# Substitutions in a nanobody against a Myxococcales ferredoxin-type protein

The target is a 2Fe-2S ferredoxin-type domain-containing protein from Myxococcales.

Target sequence: MPEITFESSDGSQKKTVNAPEGGALADLCDDHAAPIPFSCRSASCATCHIEVIEGADALLPPEEEELDVLDAVCSKPPKYRLACCAKLRAGAGKVIVRAQNEY

Starting nanobody, numbered sequentially along its chain: EVQLVESGGGLVQAGGSLRLSCAASGFTISDNNMYWYRQAPGKEREWVAAIFSSGKTYYADSVKGRFTISRDNSKNTVYLQMNSLKPEDTAVYYCNVVWDYSSYDYTDYWGQGTQVTVSS

Every structure here is a prediction, and each binding label is computed from the modelled interface rather than measured.

## 1. Y104->H and D108->W

The mutant with Y104->H and D108->W is built from the starting sequence and is predicted to be much the weaker binder. In the parent sequence, these CDR3 residues make polar contacts: Y104 hydrogen-bonds to target D27, and D108 forms a salt bridge with target R89. The mutant cannot be placed reliably on the target, and the two effects cannot be separated.

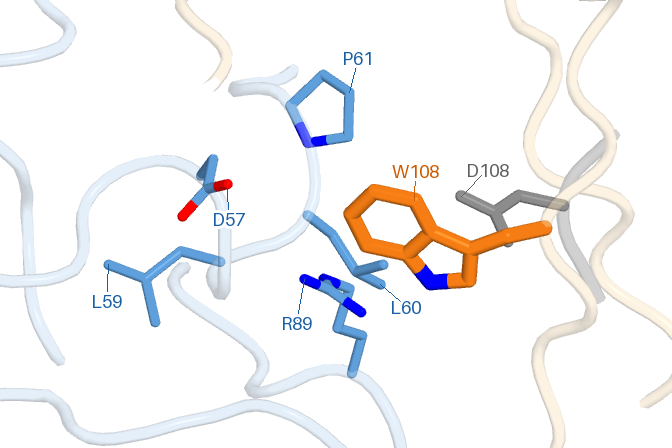
D108->W near target L60, P61 and R89, with the old side chain gray, the new one orange and target residues blue. Each close-up shows one of several predicted models, with close polar atoms joined by dashes; only those that persist from model to model count as bonds in the text.

## 2. D108->N

Introduced into the binder, D108->N gives a predicted affinity that is severely compromised. Asparagine keeps roughly the shape of aspartate but lacks the charge that pairs with target R89. No dependable binding mode emerges from so small a change, which suggests that the charge itself matters.

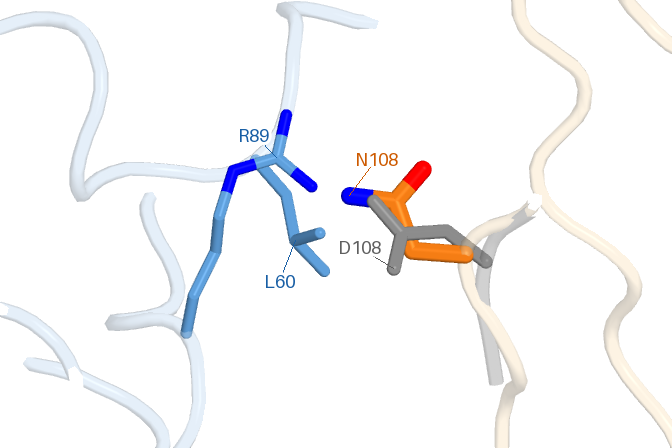
D108->N laid onto the parent's pose, beside target L60 and R89.

## 3. D108->Y

The computed annotation for D108->Y is strongly affinity-reducing. Tyrosine could in principle stack against an arginine, but it cannot reproduce the salt bridge to target R89, and the complex again has no trustworthy arrangement. Neither a neutral amide nor an aromatic ring appears to replace the carboxylate.

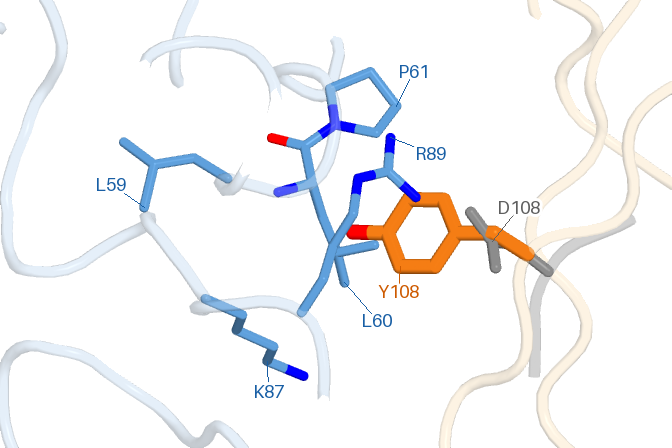
D108->Y laid onto the parent's pose, near target L60, P61, K87 and R89.

## 4. S102->R and S103->G

Modelled binding by the S102->R, S103->G mutant resembles that of the parent sequence. In CDR3, S102 only grazes target K87, and R102 finds no lasting partner. The backbone hydrogen bond from S103 to K87 fades to a faint contact with glycine, while binder Y58 picks up target P77. These serines seem to contribute little that cannot be made up elsewhere.

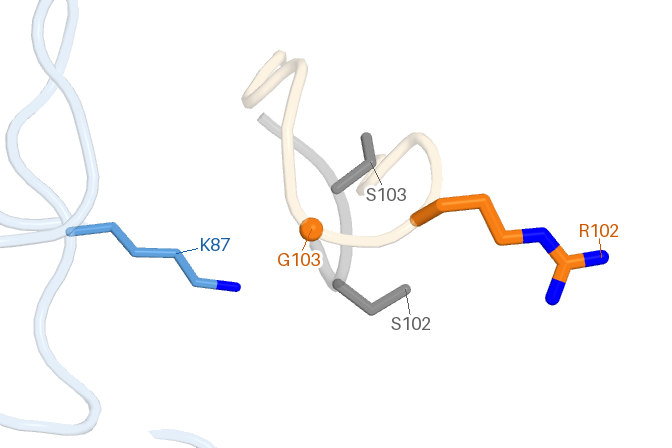
S102->R and S103->G beside target K87.

## 5. F52->H

The F52->H mutant is classified by prediction as affinity-neutral. In CDR2, F52 rests against target E63, E64 and L67. Histidine keeps both glutamate contacts, gives up L67 and adds a hydrogen bond to the E64 backbone. The polar gain may offset the lost hydrophobic contact.

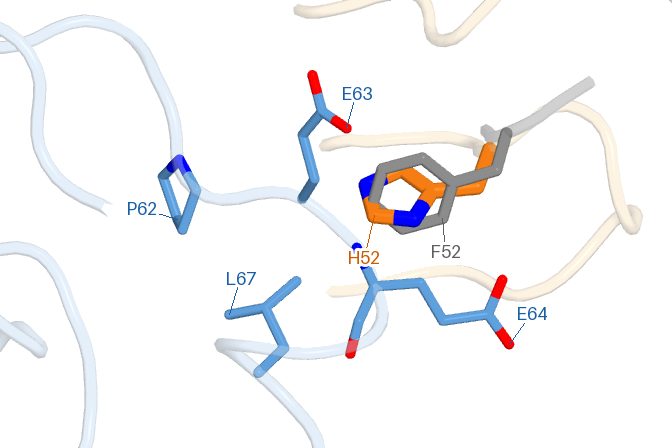
F52->H among target P62, E63, E64 and L67.

## 6. F52->A, K56->R and W99->L

Computed against the parent sequence, the combination of F52->A, K56->R and W99->L is negative for binding. Alanine removes the ring that covers target E63, E64 and L67. Arginine keeps the charge with which CDR2 residue K56 pairs with target E64 and D68, and W99 in CDR3 has no stable target contact to lose. The mutant's placement is uncertain, so the lost ring is only a plausible cause.

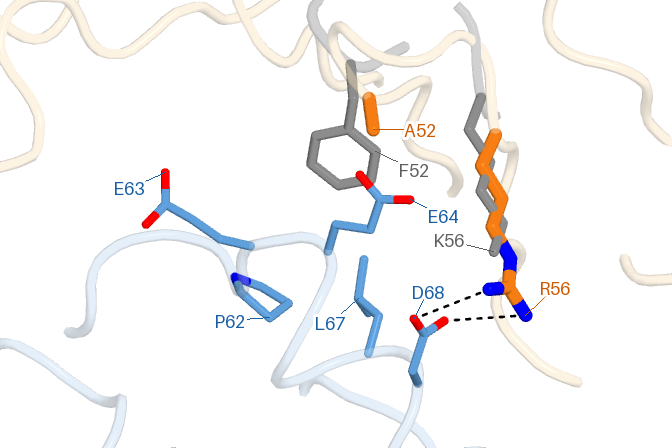
F52->A and K56->R near target E63, E64, L67 and D68.

## 7. V98->A and S103->R

The mutant carrying V98->A and S103->R is predicted to be the weaker binder. V98 in CDR3 lies against target L60 and P61, and alanine offers them less nonpolar surface. R103 puts a long cation where the binder's backbone meets target K87, which is also positive. Either could hurt, and the model gives no reliable complex to distinguish them.

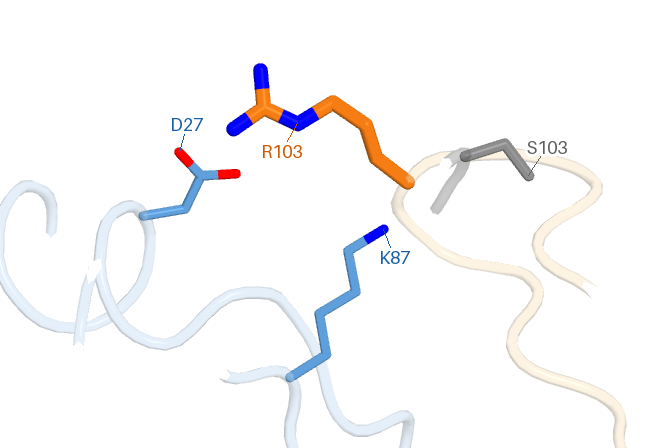
S103->R laid onto the parent's pose, near target D27 and K87.

## 8. Y58->W

Introduced into CDR2, Y58->W gives a predicted affinity that is greatly improved. Y58 touches target L67 and hydrogen-bonds to target D68. Tryptophan gives up that bond but spans L67 and target P77, suggesting that a broad ring suits this leucine and proline surface better. Elsewhere, binder W47 gains target P62, and binder S103 forms a backbone hydrogen bond with target A24. This mutant becomes the parent sequence.

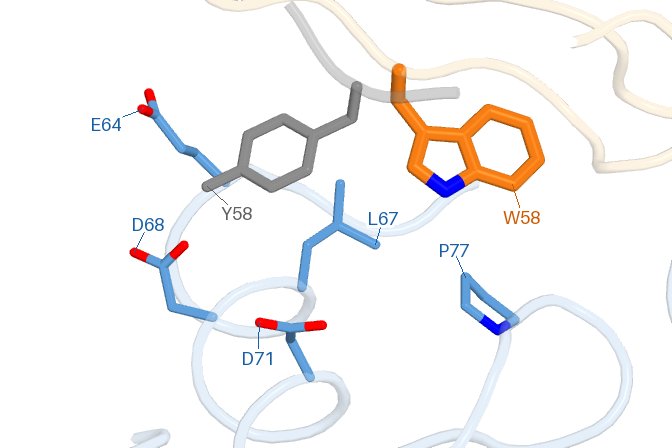
Y58->W near target L67, D68 and P77.

## 9. S103->G and D105->H

The computed annotation for S103->G with D105->H is affinity-neutral. Glycine loses the hydrogen bonds that S103 now makes to target A24 and D27, and bonds through its backbone to target K87. In the same loop, H105 keeps the backbone bond of D105 to K87. Main-chain contacts need no particular side chain, which may explain the tolerance.

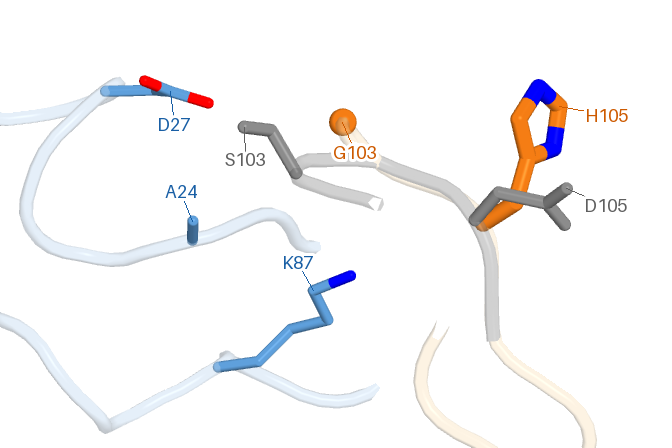
S103->G and D105->H with target A24, D27 and K87.

## 10. Y35->W, F52->Y and Y104->K

Modelled binding by the Y35->W, F52->Y, Y104->K mutant trails that of the parent sequence. In CDR1, W35 touches target P61 and P62 but lacks the hydrogen bond from Y35 to the P62 backbone. Y52 supplies a bond to that backbone and keeps the phenylalanine's contacts. K104 abandons the contacts of Y104 with target G23, D27 and D31, and the salt bridge from binder D100 to target K87 disappears. The losses seem to outweigh the gains, though no substitution is isolated.

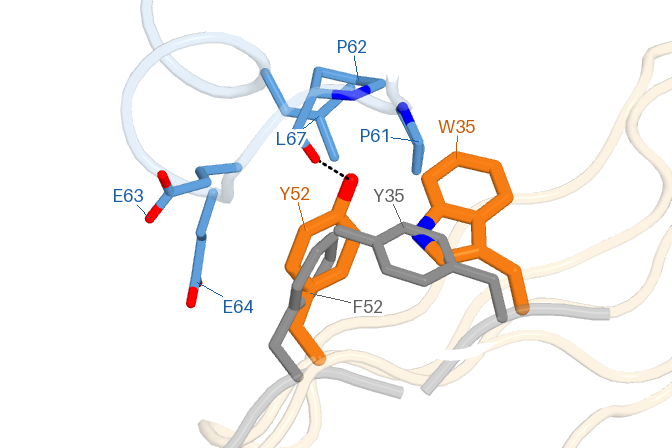
Y35->W and F52->Y near target P61, P62, E63, E64 and L67.

## 11. Y35->L and W58->E

The Y35->L, W58->E mutant is classified by prediction as affinity-reducing. Leucine still meets target P61 but cannot hydrogen-bond to the P62 backbone. E58 only brushes target L67 and K76, whereas tryptophan covers L67 and P77, and binder W47 slips off target P62 and P77. A carboxylate is probably a poor match for this nonpolar patch, although position 35 may share the cost.

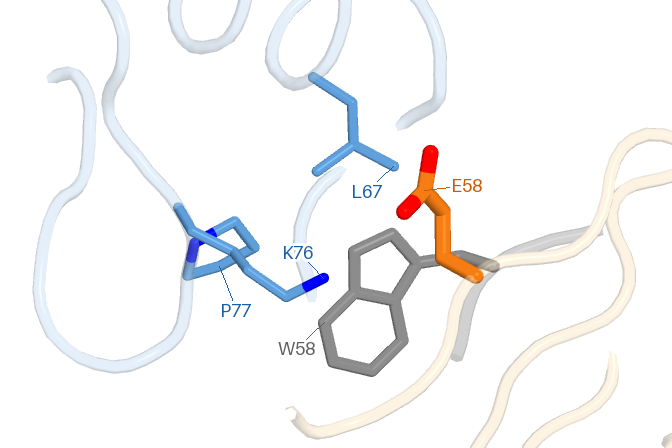
W58->E near target L67, K76 and P77.

## 12. K56->R and D108->E

Computed against the parent sequence, K56->R with D108->E is positive for binding. K56 touches target E64 and forms a salt bridge with target D68, while arginine's broad guanidinium group pairs with E64, D68 and D71 together. The longer E108 keeps the salt bridge to target R89 and also lies against that residue. Both preserve charge while extending contact, so either may supply the gain. Both are carried forward.

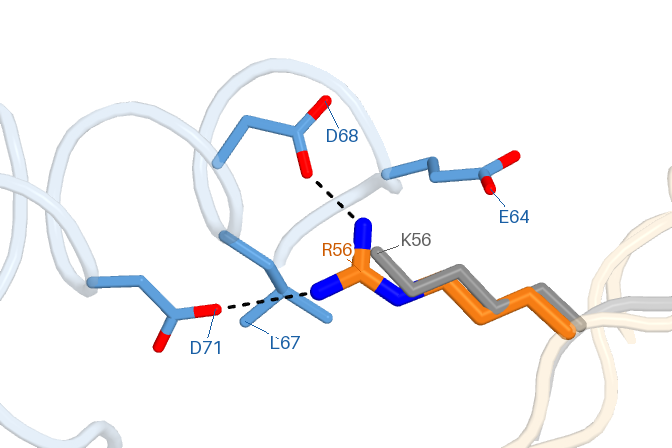
K56->R with target E64, L67, D68 and D71.

## 13. Y35->D, Y106->D and E108->D

Built from the updated parent sequence, the Y35->D, Y106->D, E108->D mutant is expected to be a far weaker binder. In CDR3, Y106 lies across target L60, K87 and R89 and hydrogen-bonds to the target's A90 backbone, but D106 hardly reaches L60. D35 keeps target P61 and loses the P62 backbone bond. D108 still pairs with R89, so the missing tyrosines are the likelier cause.

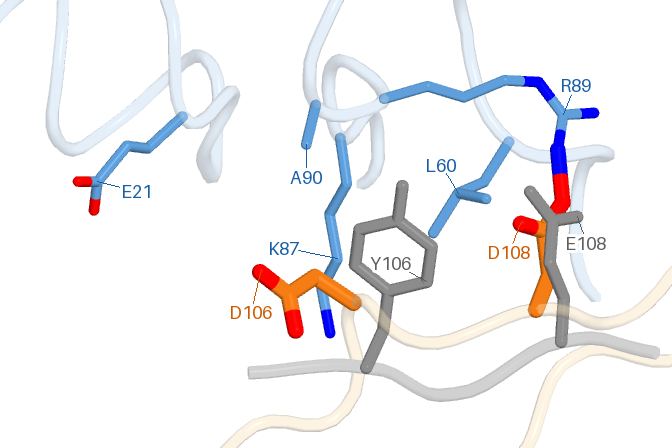
Y106->D and E108->D near target L60, K87, R89 and A90.

## 14. N33->L

Introduced into CDR1, N33->L gives a modelled affinity that is sharply compromised. N33 makes only glancing contact with target E63, whereas leucine presses against it. Binder V98 also loses target P61, and binder S103 loses its bond to target D27. Covering a carboxylate with a nonpolar group may be costly, though the contacts do not fully explain so large a drop.

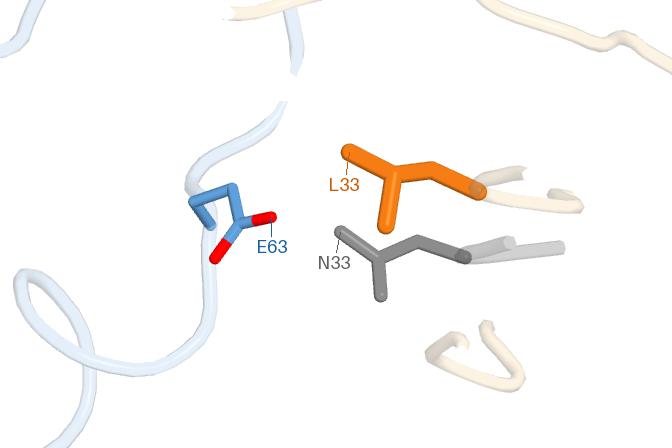
N33->L beside target E63.

## 15. N33->M, Y35->D and Y106->E

The computed annotation for N33->M, Y35->D and Y106->E together is strongly affinity-reducing. Methionine puts another nonpolar side chain at the position next to target E63. The acids replace the tyrosines that cover target P61 and the L60, K87 and R89 patch. No credible docking arrangement results, so the individual costs are unknown.

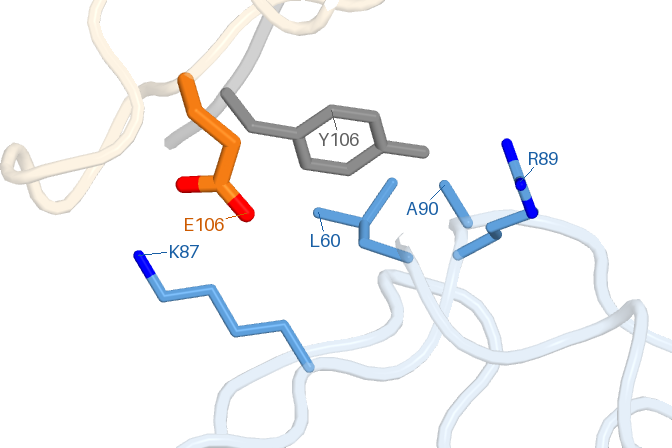
Y106->E near target L60, K87, R89 and A90.

## 16. F52->Y, N96->Q and T107->S

Modelled binding by the F52->Y, N96->Q, T107->S mutant surpasses that of the parent sequence. Y52 keeps the ring contacts with target E63, E64 and L67 and adds a hydrogen bond to the target's P62 backbone. Nearby, binder R56 gains L67, and binder W58 and Y59 engage target K76. In CDR3, Q96 skims target P61 and R89 where N96 skims only P61, and position 107 has no persistent contact either way. The new hydroxyl is an appealing explanation, but it is not tested alone and also occurs in the weaker mutant 10. All three substitutions are carried forward.

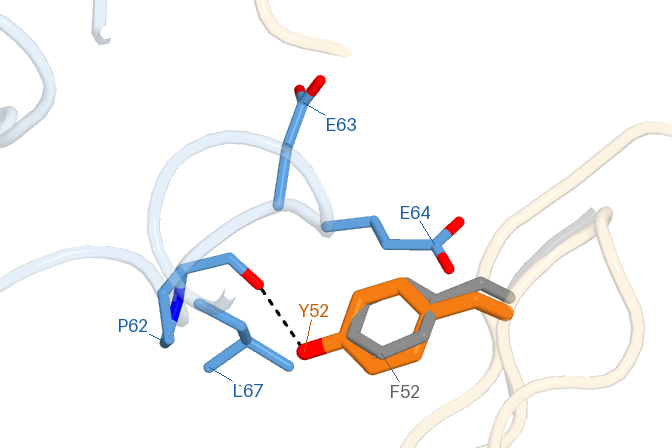
F52->Y with target P62, E63, E64 and L67.

## 17. W58->Y

The W58->Y mutant is classified by prediction as affinity-reducing. W58 now covers target L67, K76, P77 and P78. Tyrosine retains the first three and hydrogen-bonds to the P77 backbone, but loses P78. As in mutant 8, the larger ring appears to be worth more than the hydroxyl's bond.

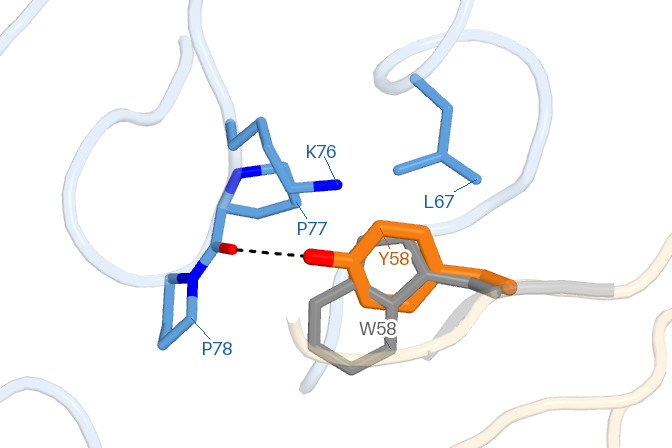
W58->Y against target L67, K76, P77 and P78.

## 18. E108->I

Computed against the parent sequence, E108->I is negative for binding. Isoleucine touches target L60 and R89 but cannot keep the glutamate's salt bridge to R89. Framework residue R45 of the binder also loses its salt bridge to target D57. Added nonpolar contact apparently does not make up for the charge, consistent with every uncharged residue tried here.

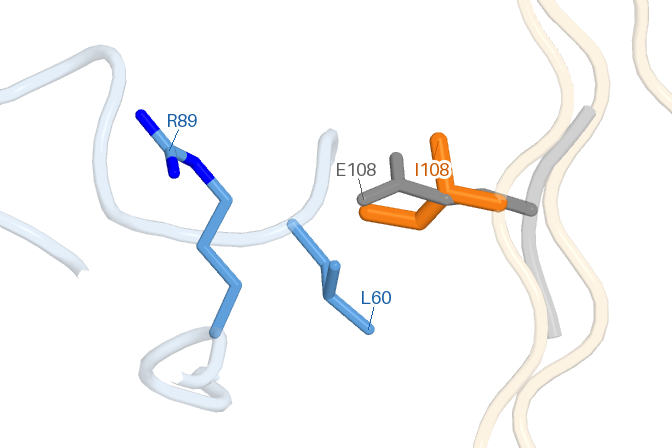
E108->I beside target L60 and R89.

## 19. Y52->P, Y104->R and Y106->F

The mutant with Y52->P, Y104->R and Y106->F is predicted to be much the weaker binder. Proline retains only target E64, losing E63, L67 and the P62 backbone bond. R104 just grazes target G23 and D31, whereas Y104 rests on target G22, G23 and D27. F106 keeps the ring contacts but loses the bond to the target's A90 backbone. Contact thins at all three sites, and none can be singled out.

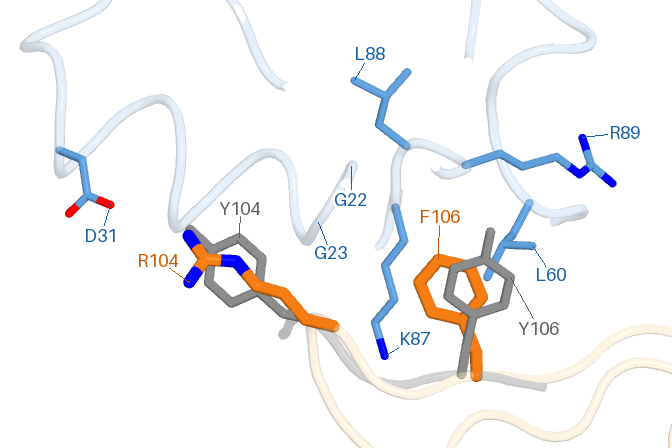
Y104->R and Y106->F near target G22, G23, D31, L60, K87 and R89.

## What the predictions favor

The best design is mutant 16, predicted to bind far better than the start, with a confidently modelled interface. It carries F52->Y, K56->R, Y58->W, N96->Q, T107->S and D108->E.

Final sequence: EVQLVESGGGLVQAGGSLRLSCAASGFTISDNNMYWYRQAPGKEREWVAAIYSSGRTWYADSVKGRFTISRDNSKNTVYLQMNSLKPEDTAVYYCQVVWDYSSYDYSEYWGQGTQVTVSS

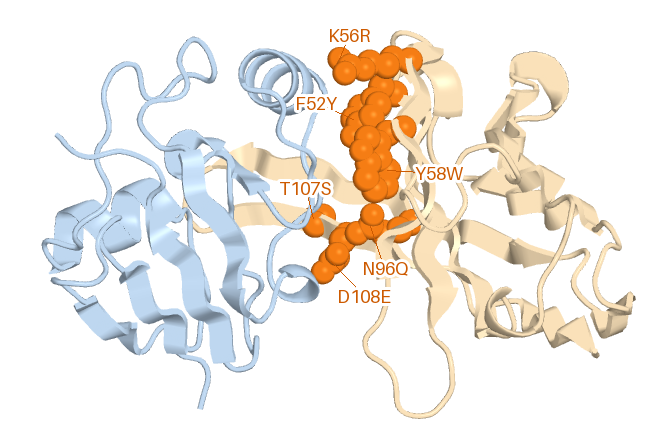
The final complex, with the target pale blue, the binder pale orange and side chains that differ from the start as orange spheres.

The clearest preferences are for tryptophan at binder position 58, across target L67 and K76 to P78, and for an acid at 108, opposite target R89. The predictions also favor a cation at 56, facing target E64, D68 and D71, and a ring at 52, over target E63 and E64. The best design uses arginine and tyrosine there, both gained in combination with other substitutions.

Evidence from combined substitutions supports keeping binder Y35 and V98 on the target's L60 to P62 loop, Y104 near target G23 and D27, and Y106 across target L60, K87 and R89. Binder positions 102, 103 and 105 bond largely through the backbone and accept some changes.

The predictions argue against removing the charge at binder position 108, shrinking the ring at 58, trading interface aromatics for charged or small residues, and replacing the small, polar N33 with a nonpolar side chain against target E63.